Editing a minibinder against a Filifactor DUF1934 protein

Our target is a DUF1934 domain-containing protein from Filifactor, or possibly one domain of it: MQDALIKIKTTQFLSNQKEPEVMEFVTQGKAVCKKNSVYLEYKESELSGLQGTTTILKFVDSGEIKLKRFGNQTSDMVFAKGKRFKTKYRTEYGTMSMEILTKDISVDILENPFDVRAVIQYDISVKDFFEGRNEMIIQAKKI

We start from this 63-residue minibinder: DIFDELKKAKNSKERFEVVFKLAIQINEKLKKSKDDKEKKYLKKIRRTLFRLLYKYFHKVFFQ

The predicted pose of the binder on its target:
Amino acid sequence: MQDALIKIKTTQFLSNQKEPEVMEFVTQGKAVCKKNSVYLEYKESELSGLQGTTTILKFVDSGEIKLKRFGNQTSDMVFAKGKRFKTKYRTEYGTMSMEILTKDISVDILENPFDVRAVIQYDISVKDFFEGRNEMIIQAKKI
Amino acid sequence: DIFDELKKAKNSKERFEVVFKLAIQINEKLKKSKDDKEKKYLKKIRRTLFRLLYKYFHKVFFQ
């Protein structure tokens, strides 16, 4: 794997809010191109509260994007155009039930120098709490 | 202050957990409230809590 600068920008539009929330996350990680996939890997920081957790983003030839975490925290998330992903998250205060509908994905991959840009448009619904639309832009460039 | 615990949180996971607890509590208070003025106040707080919940949820699970 090569060293890469990874930037993730998320714009969130809540259905009952006027202004979008914009969040940006920048980290150093590793990247590799394999036959039909691009992998980005980074360690979670103390700022997230997930220290000891590694996050992998896999860009599959079919156009899917998979997010997997392992280590102190484990999880799987799949973005696939036109597909719903349903999951539950349990806490000591209650269970959060969520659905993600991926509306669109675009991925542009350049080799030499390595440069990946992905745009994911998806809807999130969390029962009893909120619904919103998101745009996530993922960029990774060779350091 | 309802947000004091949130101000003490050190990271996104802690902020998410605090806000989720508060959001549950506000939903419960709204179910029980019989006063329109109180309901209006609680709904303003809930709007803020849901926005924060979405923000910190996303940071923890998607970033």
């Amino acid at each position: 794997m090569q060293d890469a600068l990874i930037k993730i920008k998320t714009t969130q539009f809540l259905s009952n809010q006027k202004e979008p929330e914009v969040m940006e996350f920048v980290t150093q990680g590793k990247a590799v191109c394999k036959k039909n996939s691009v992998y980005l890997e980074y360690k979670e920081s103390e700022l997230s509260g997930l220290q000891g957790t590694t996050t992998i983003l896999k860009f599959v030839d079919s156009g899917e994007i998979k997010l997997k975490r392992f280590g102190n925290q484990t999880s799987d998330m799949v973005f696939a155009k036109g597909k719903r992903f349903k999951t539950k998250y349990r806490t000591e205060y209650g269970t959060m039930s969520m659905e993600i509908l991926t509306k669109d994905i675009s991925v542009d991959i350049l080799e030499n120098p390595f440069d990946v840009r992905a745009v994911i448009q998806y809807d999130i619904s969390v029962k009893d709490f909120f619904e919103g639309r998101n745009e996530m832009i993922i960029q990774a460039k060779k350091i | 202050d309802i947000f004091d615990e949130l101000k003490k949180a050190k990271n996104s996971k802690e902020r998410f957990e605090v806000v989720f607890k508060l959001a549950i509590q506000i939903n419960e208070k709204l179910k029980k409230s019989k006063d329109d003025k109180e309901k209006k106040y609680l709904k303003k707080i809930r709007r803020t809590l849901f926005r924060l919940l979405y923000k910190y949820f996303h940071k923890v699970f998607f970033q």

The site consists mostly of strands. The binder's second helix lies against target Y89, Y93, M96 and F129, while its third crosses target Q12, M23 and F130. Its tail reaches a largely hydrophobic patch around target M77, I100 and Y122.

All structures here are computed, and every effect on binding comes from a calculated assessment of the interface rather than an experiment. Each design is made from and compared with the best so far, which we call the reference.

We begin with R47K, in the third helix, and the predicted effect is neutral. Arginine rests against target Q17, whereas lysine keeps the charge but only grazes target N16. The Q17 contact seems to contribute little.

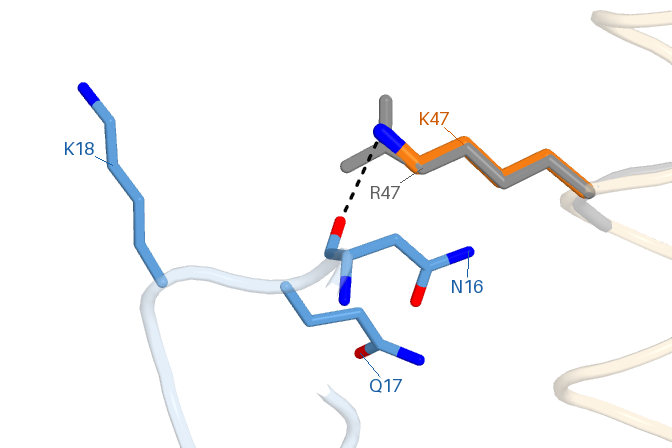
R47K near target N16, Q17 and K18, with the old side chain gray, the new one orange and target residues blue. Here and below, any dashes link polar atoms that lie close in one sampled model; the text follows the consensus of the predictions, so the two can differ.

With F16W/A23F/K55T/H58N, the predicted effect is strongly negative. In the reference, binder F16 and A23 meet hydrophobic target residues, K55 forms a salt bridge with target E21, and H58 hydrogen-bonds to target Y122. The edited binder cannot be placed reliably, so we cannot inspect new contacts or blame any one edit.

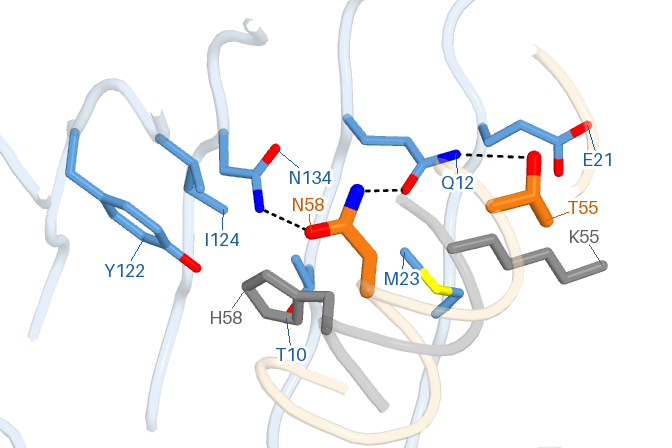
H58N and K55T among target T10, Q12, E21, M23 and Y122.

F16M, in the second helix, has a neutral predicted effect. Methionine meets target Y89 and M96 just as phenylalanine does, and binder E17 gains a hydrogen bond to that tyrosine. A flexible hydrophobic chain can apparently stand in for the ring.

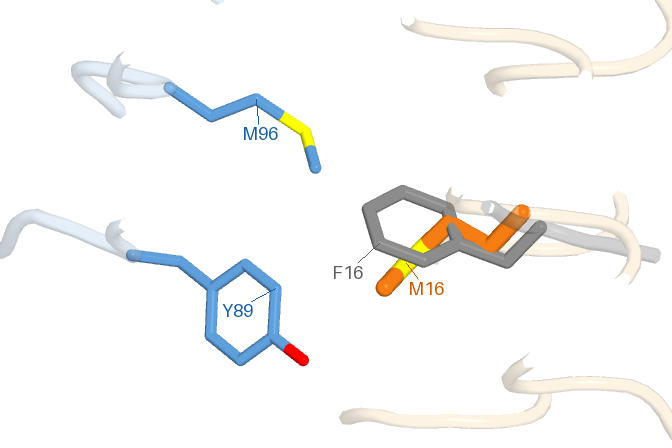
F16M beside target Y89 and M96.

For F61Y, at the end of the third helix, the prediction is essentially unchanged. Tyrosine keeps the contact with target Y89 and adds target M98. The hydrogen bond to target R69 also survives, as it uses the binder's backbone.

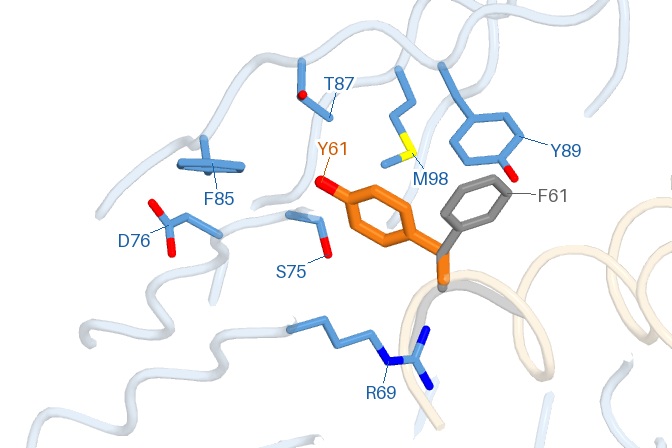
F61Y with target R69, Y89 and M98.

Now take K55F, whose predicted effect is also neutral. Phenylalanine gives up the salt bridge with target E21 but stays against target M23. Either that charge pair is worth little, or hydrophobic contact makes up for it.

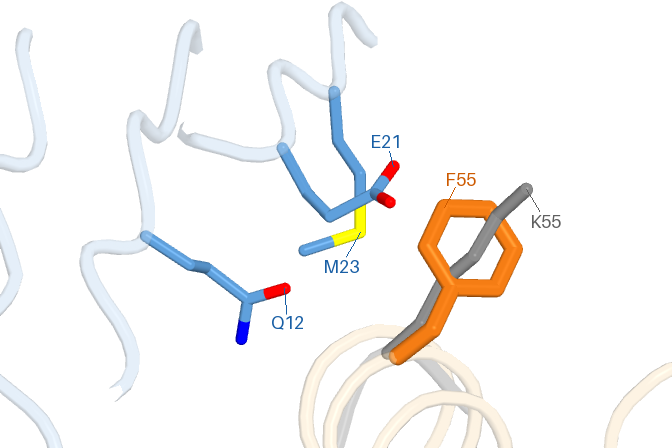
K55F near target Q12, E21 and M23.

The predicted effect of N11Y/H58Y/F62I/Q63M is negative. Binder F62 reaches broadly across the hydrophobic patch, but isoleucine meets only target M77. Binder Y58 hydrogen-bonds to target T10 instead of Y122, M63 loses the backbone bonds to target Y42 and R69, and Y11 trades target S48 for E46. A looser tail is a plausible cause, though no edit is isolated.

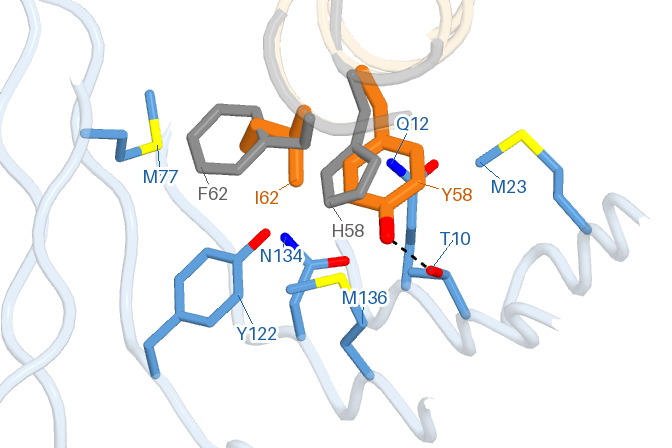
F62I and H58Y among target T10, Q12, M23, M77 and Y122.

K13R, near the start of the second helix, makes no appreciable predicted difference. Both residues touch target G49 and bond to target S48 backbone to backbone, an interaction that needs no particular side chain.

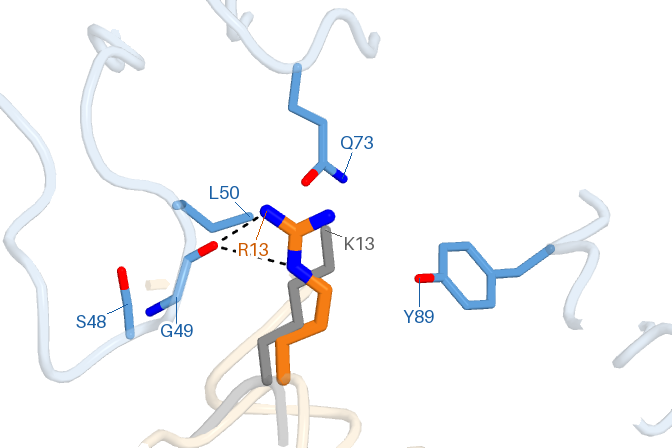
K13R beside target S48, G49 and L50.

For K13L/F20N/Y54V/K55L, we get a large negative predicted effect. No dependable bound structure emerges. Among the groups removed are the ring of binder F20, which covers target M96 and F129, and that of Y54, beside target L14 and F130. Polar asparagine may suit the first surface poorly, but we cannot separate the edits.

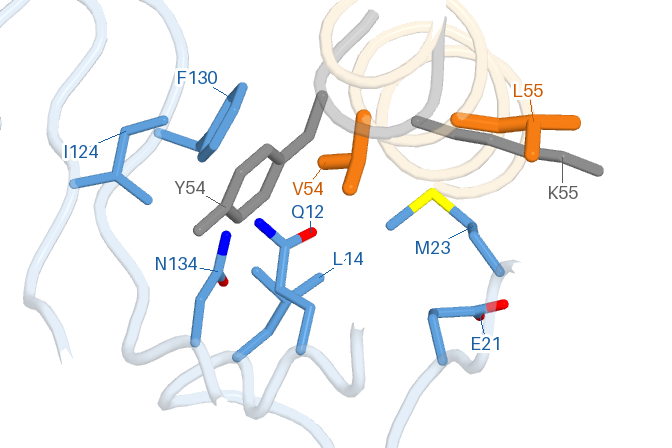
Y54V and K55L with target Q12, L14, E21, M23 and F130.

N11H/Y54E/K55L/F61L comes out negative in the prediction. Binder E54 loses tyrosine's hydrogen bond to target N134 and brings a charge against hydrophobic target L14 and F130, which may be costly. But binder H11 also retains only target G49, L55 cannot form a salt bridge, and L61 shifts from target Y89 to M77 and M98, so the cause stays open.

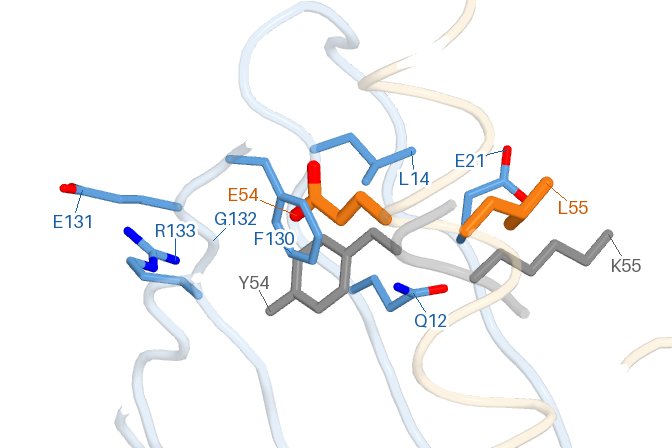
Y54E and K55L near target Q12, L14, E21 and F130.

Consider F62Y, in the tail: its predicted effect is negative. The ring still meets target M77, F79, I100 and M136, but loses Y122 and I124. Since the edit adds only a hydroxyl, we can infer that this patch dislikes the added polarity, the added length, or both.

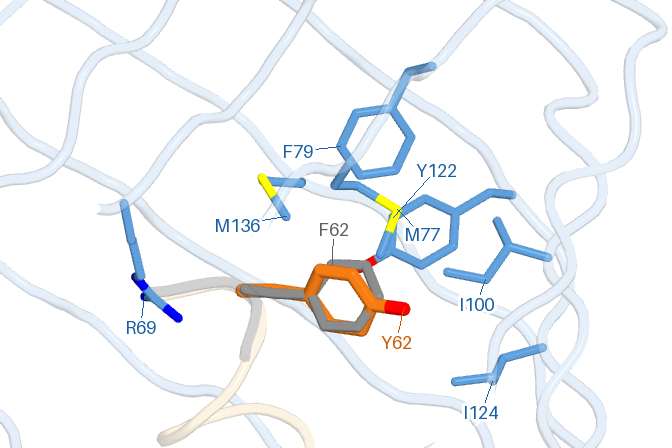
F62Y among target M77, F79, I100, Y122 and I124.

For H58T, in the third helix, the predicted effect is positive. Like histidine, threonine sits against target T10, Q12 and M23, but it hydrogen-bonds to target Q12 instead of Y122. A compact side chain with a hydroxyl and a methyl may fit this partly polar surface better. We carry H58T forward in the new reference.

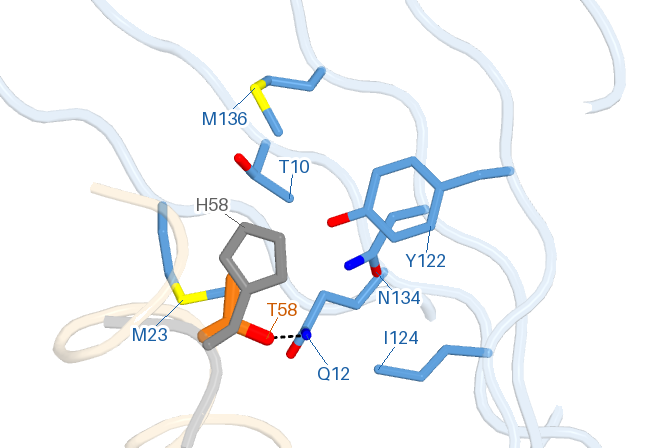
H58T with target T10, Q12, M23 and Y122.

Adding S12D/F50N/K55Y/F62L gives a positive predicted effect. Binder N50 stays against target F129 and hydrogen-bonds to its backbone, which a phenylalanine side chain cannot do. Binder L62 loses target F79 but keeps M77, I100 and Y122. Binder Y55 exchanges the salt bridge for contact with target M23, and D12 preserves the backbone bond to target L47. The new hydrogen bond may help, but credit belongs to the set, and all four edits enter the reference.

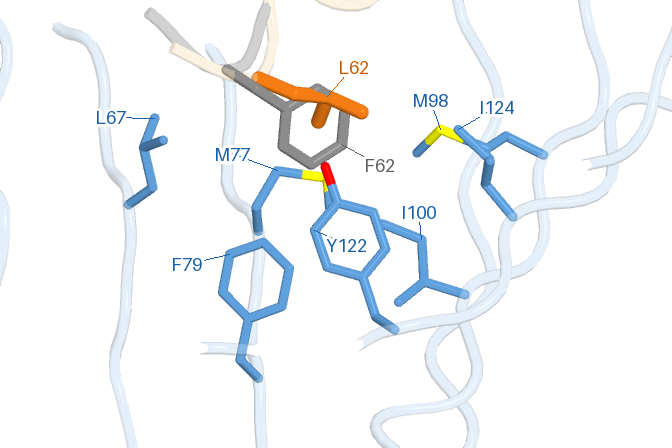
F62L among target M77, F79, I100 and Y122.

With I24H/Y54V/F57T/L62I, the predicted effect is negative. Binder T57 lacks phenylalanine's reach to target M98 and I124, V54 loses the bonds to target R133 and N134, and I62 trades target I100 for M136. Binder H24 gains a bond to the backbone of target Y93. Thinner hydrophobic packing may explain the decline, though we cannot assign it to one position.

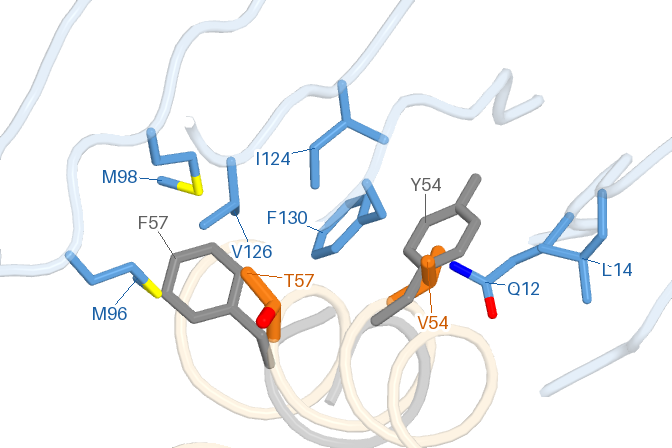
Y54V and F57T near target L14, M96, M98, I124 and F130.

K13F/I24K/R47K/Y54F is predicted to be neutral. Binder F13 keeps its backbone bond, K24 adds a bond to the backbone of target Y93, and K47 stays at the fringe. Binder F54 preserves the ring's packing without the hydroxyl's bonds to target R133 and N134. Gains and losses could be cancelling.

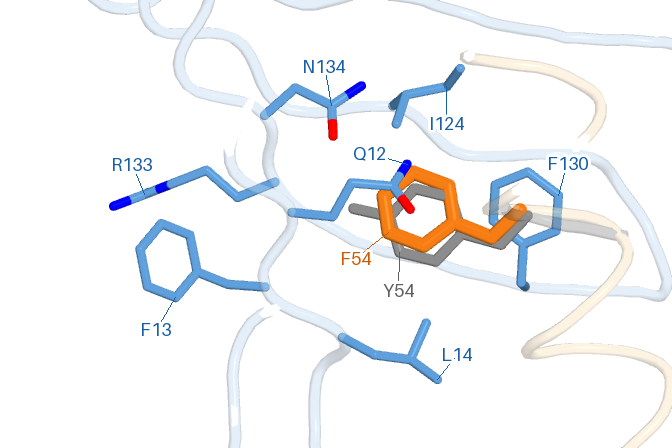
Y54F beside target Q12, L14, F130, R133 and N134.

The predicted effect of K8E/Y41E/Y55F/F61Y is negligible. Binder positions 8 and 41 make no lasting contact with the target before or after. The two aromatic swaps keep their respective partners, target M23 and Y89, so the interface changes little.

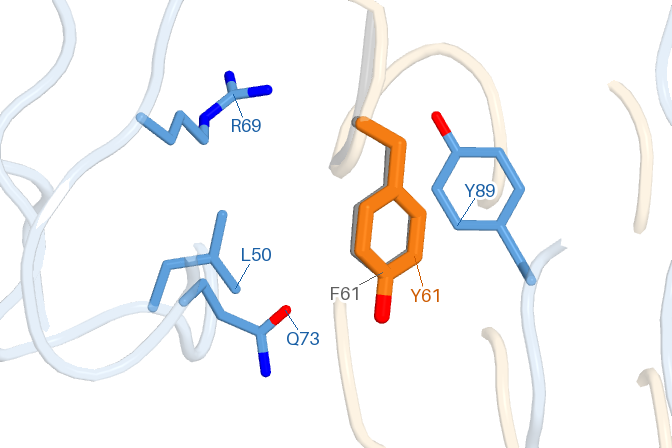
F61Y with target L50, R69, Q73 and Y89.

Y54F on its own has a neutral predicted effect. The ring keeps its neighbours, including target L14, I124 and F130, while the hydroxyl's bonds disappear. Binder T58 picks up a hydrogen bond to target N134, which may compensate.

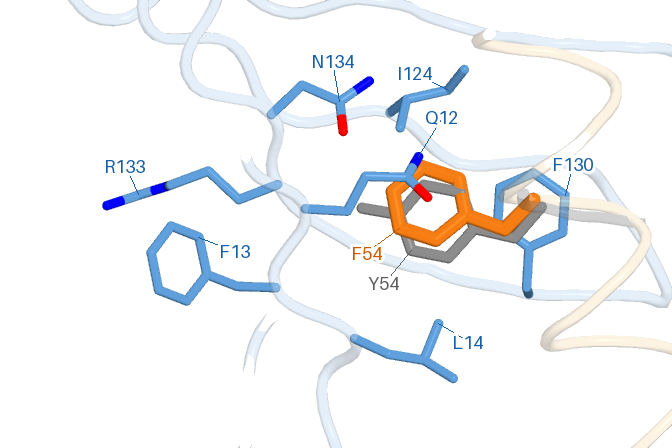
Y54F among target L14, I124, F130 and N134.

Y54G removes that side chain altogether, and the predicted effect is again neutral. Of this position's contacts, only the backbone bond to target Q12 remains. New contacts from binder R47 to target Q17 and binder R51 to target E21 may offset some loss, but the contacts do not really explain this tolerance. It cautions us against blaming the earlier declines on losing Y54.

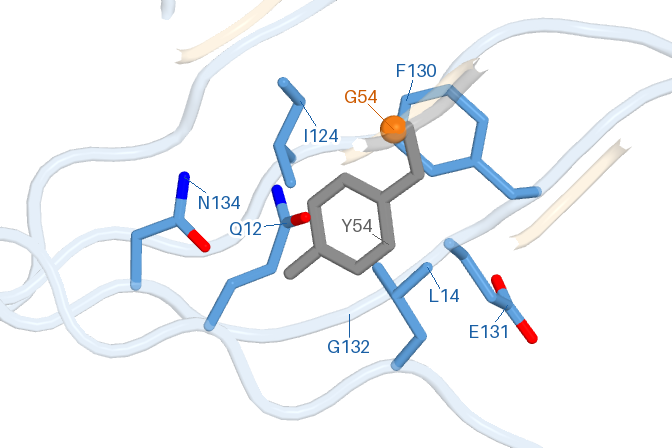
Y54G near target Q12, L14, I124, F130 and N134.

For N11F/N27Y/L53M/Q63E, the predicted effect is strongly negative. In the reference, binder N11 touches target L47 and G49, N27 bonds to the backbone of target D128, and L53 meets target F129 and F130. Binder Q63 bonds to target T10 amid I8, M23 and F25, where a charge might be unwelcome. That remains a guess, since the edits come together and yield no trustworthy complex.

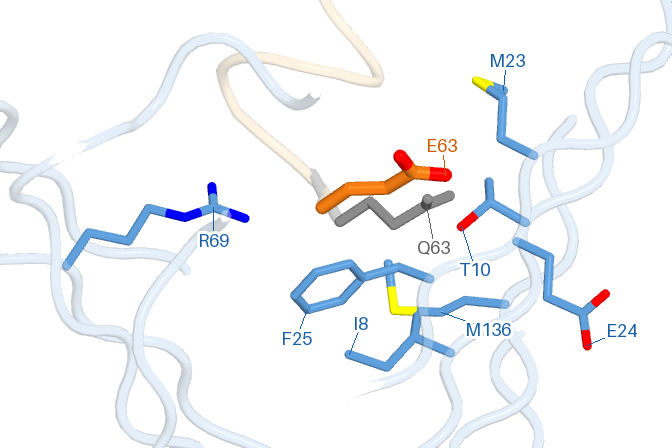
Q63E with target I8, T10, M23, F25 and R69.

F61Y alone, now on the current reference, leaves the prediction about level. The backbone bond to target R69 and the contact with target Y89 both persist, and the hydroxyl appears to add nothing.

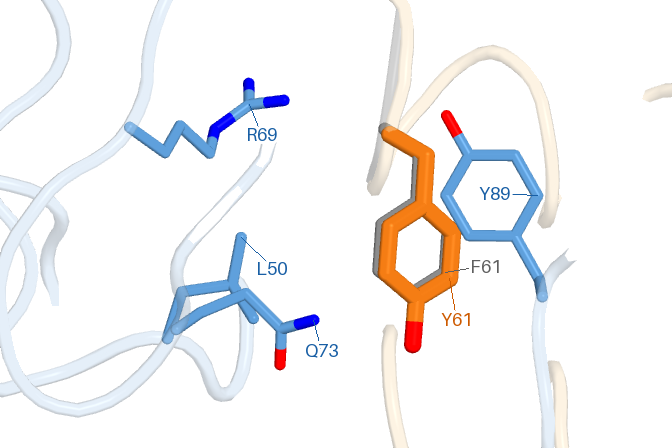
F61Y beside target L50, R69, Q73 and Y89.

The best design overall is therefore S12D/F50N/K55Y/H58T/F62L, with a confidently modelled interface and a large positive predicted effect relative to the start: DIFDELKKAKNDKERFEVVFKLAIQINEKLKKSKDDKEKKYLKKIRRTLNRLLYYYFTKVFLQ

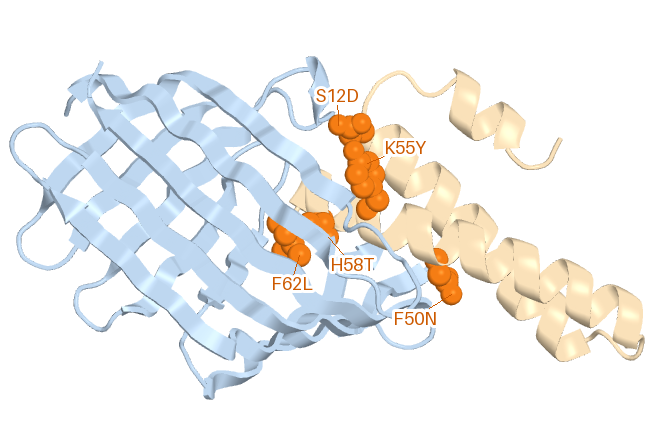
The whole final complex, with the target pale blue, the binder pale orange and side chains that differ from the start as orange spheres.

So what does this target want? The predictions favor a hydrophobic face, with binder F16, F20, I24, L53 and F57 spread over target Y89, Y93, M96, M98, F129 and F130, although most of these positions are never edited alone. Around it, the binder's backbone bonds to target L47 and S48 from positions 12 and 13, and to target R69 from 60, 61 and 63.

The clearest side-chain preference is for small, polar threonine at binder 58, next to target Q12. Position 62 appears to want a nonpolar residue, leucine or phenylalanine. Binder D12, N50, Y55 and L62 are favored as a group. Position 16 accepts methionine, 55 and 61 accept either phenylalanine or tyrosine, and 54 tolerates even glycine despite its extensive contacts.

The predictions argue against tyrosine at 62. More tentatively, because the evidence comes from combined edits, they discourage isoleucine there, small polar residues at 20 and 57, and a negative charge at 54 or 63.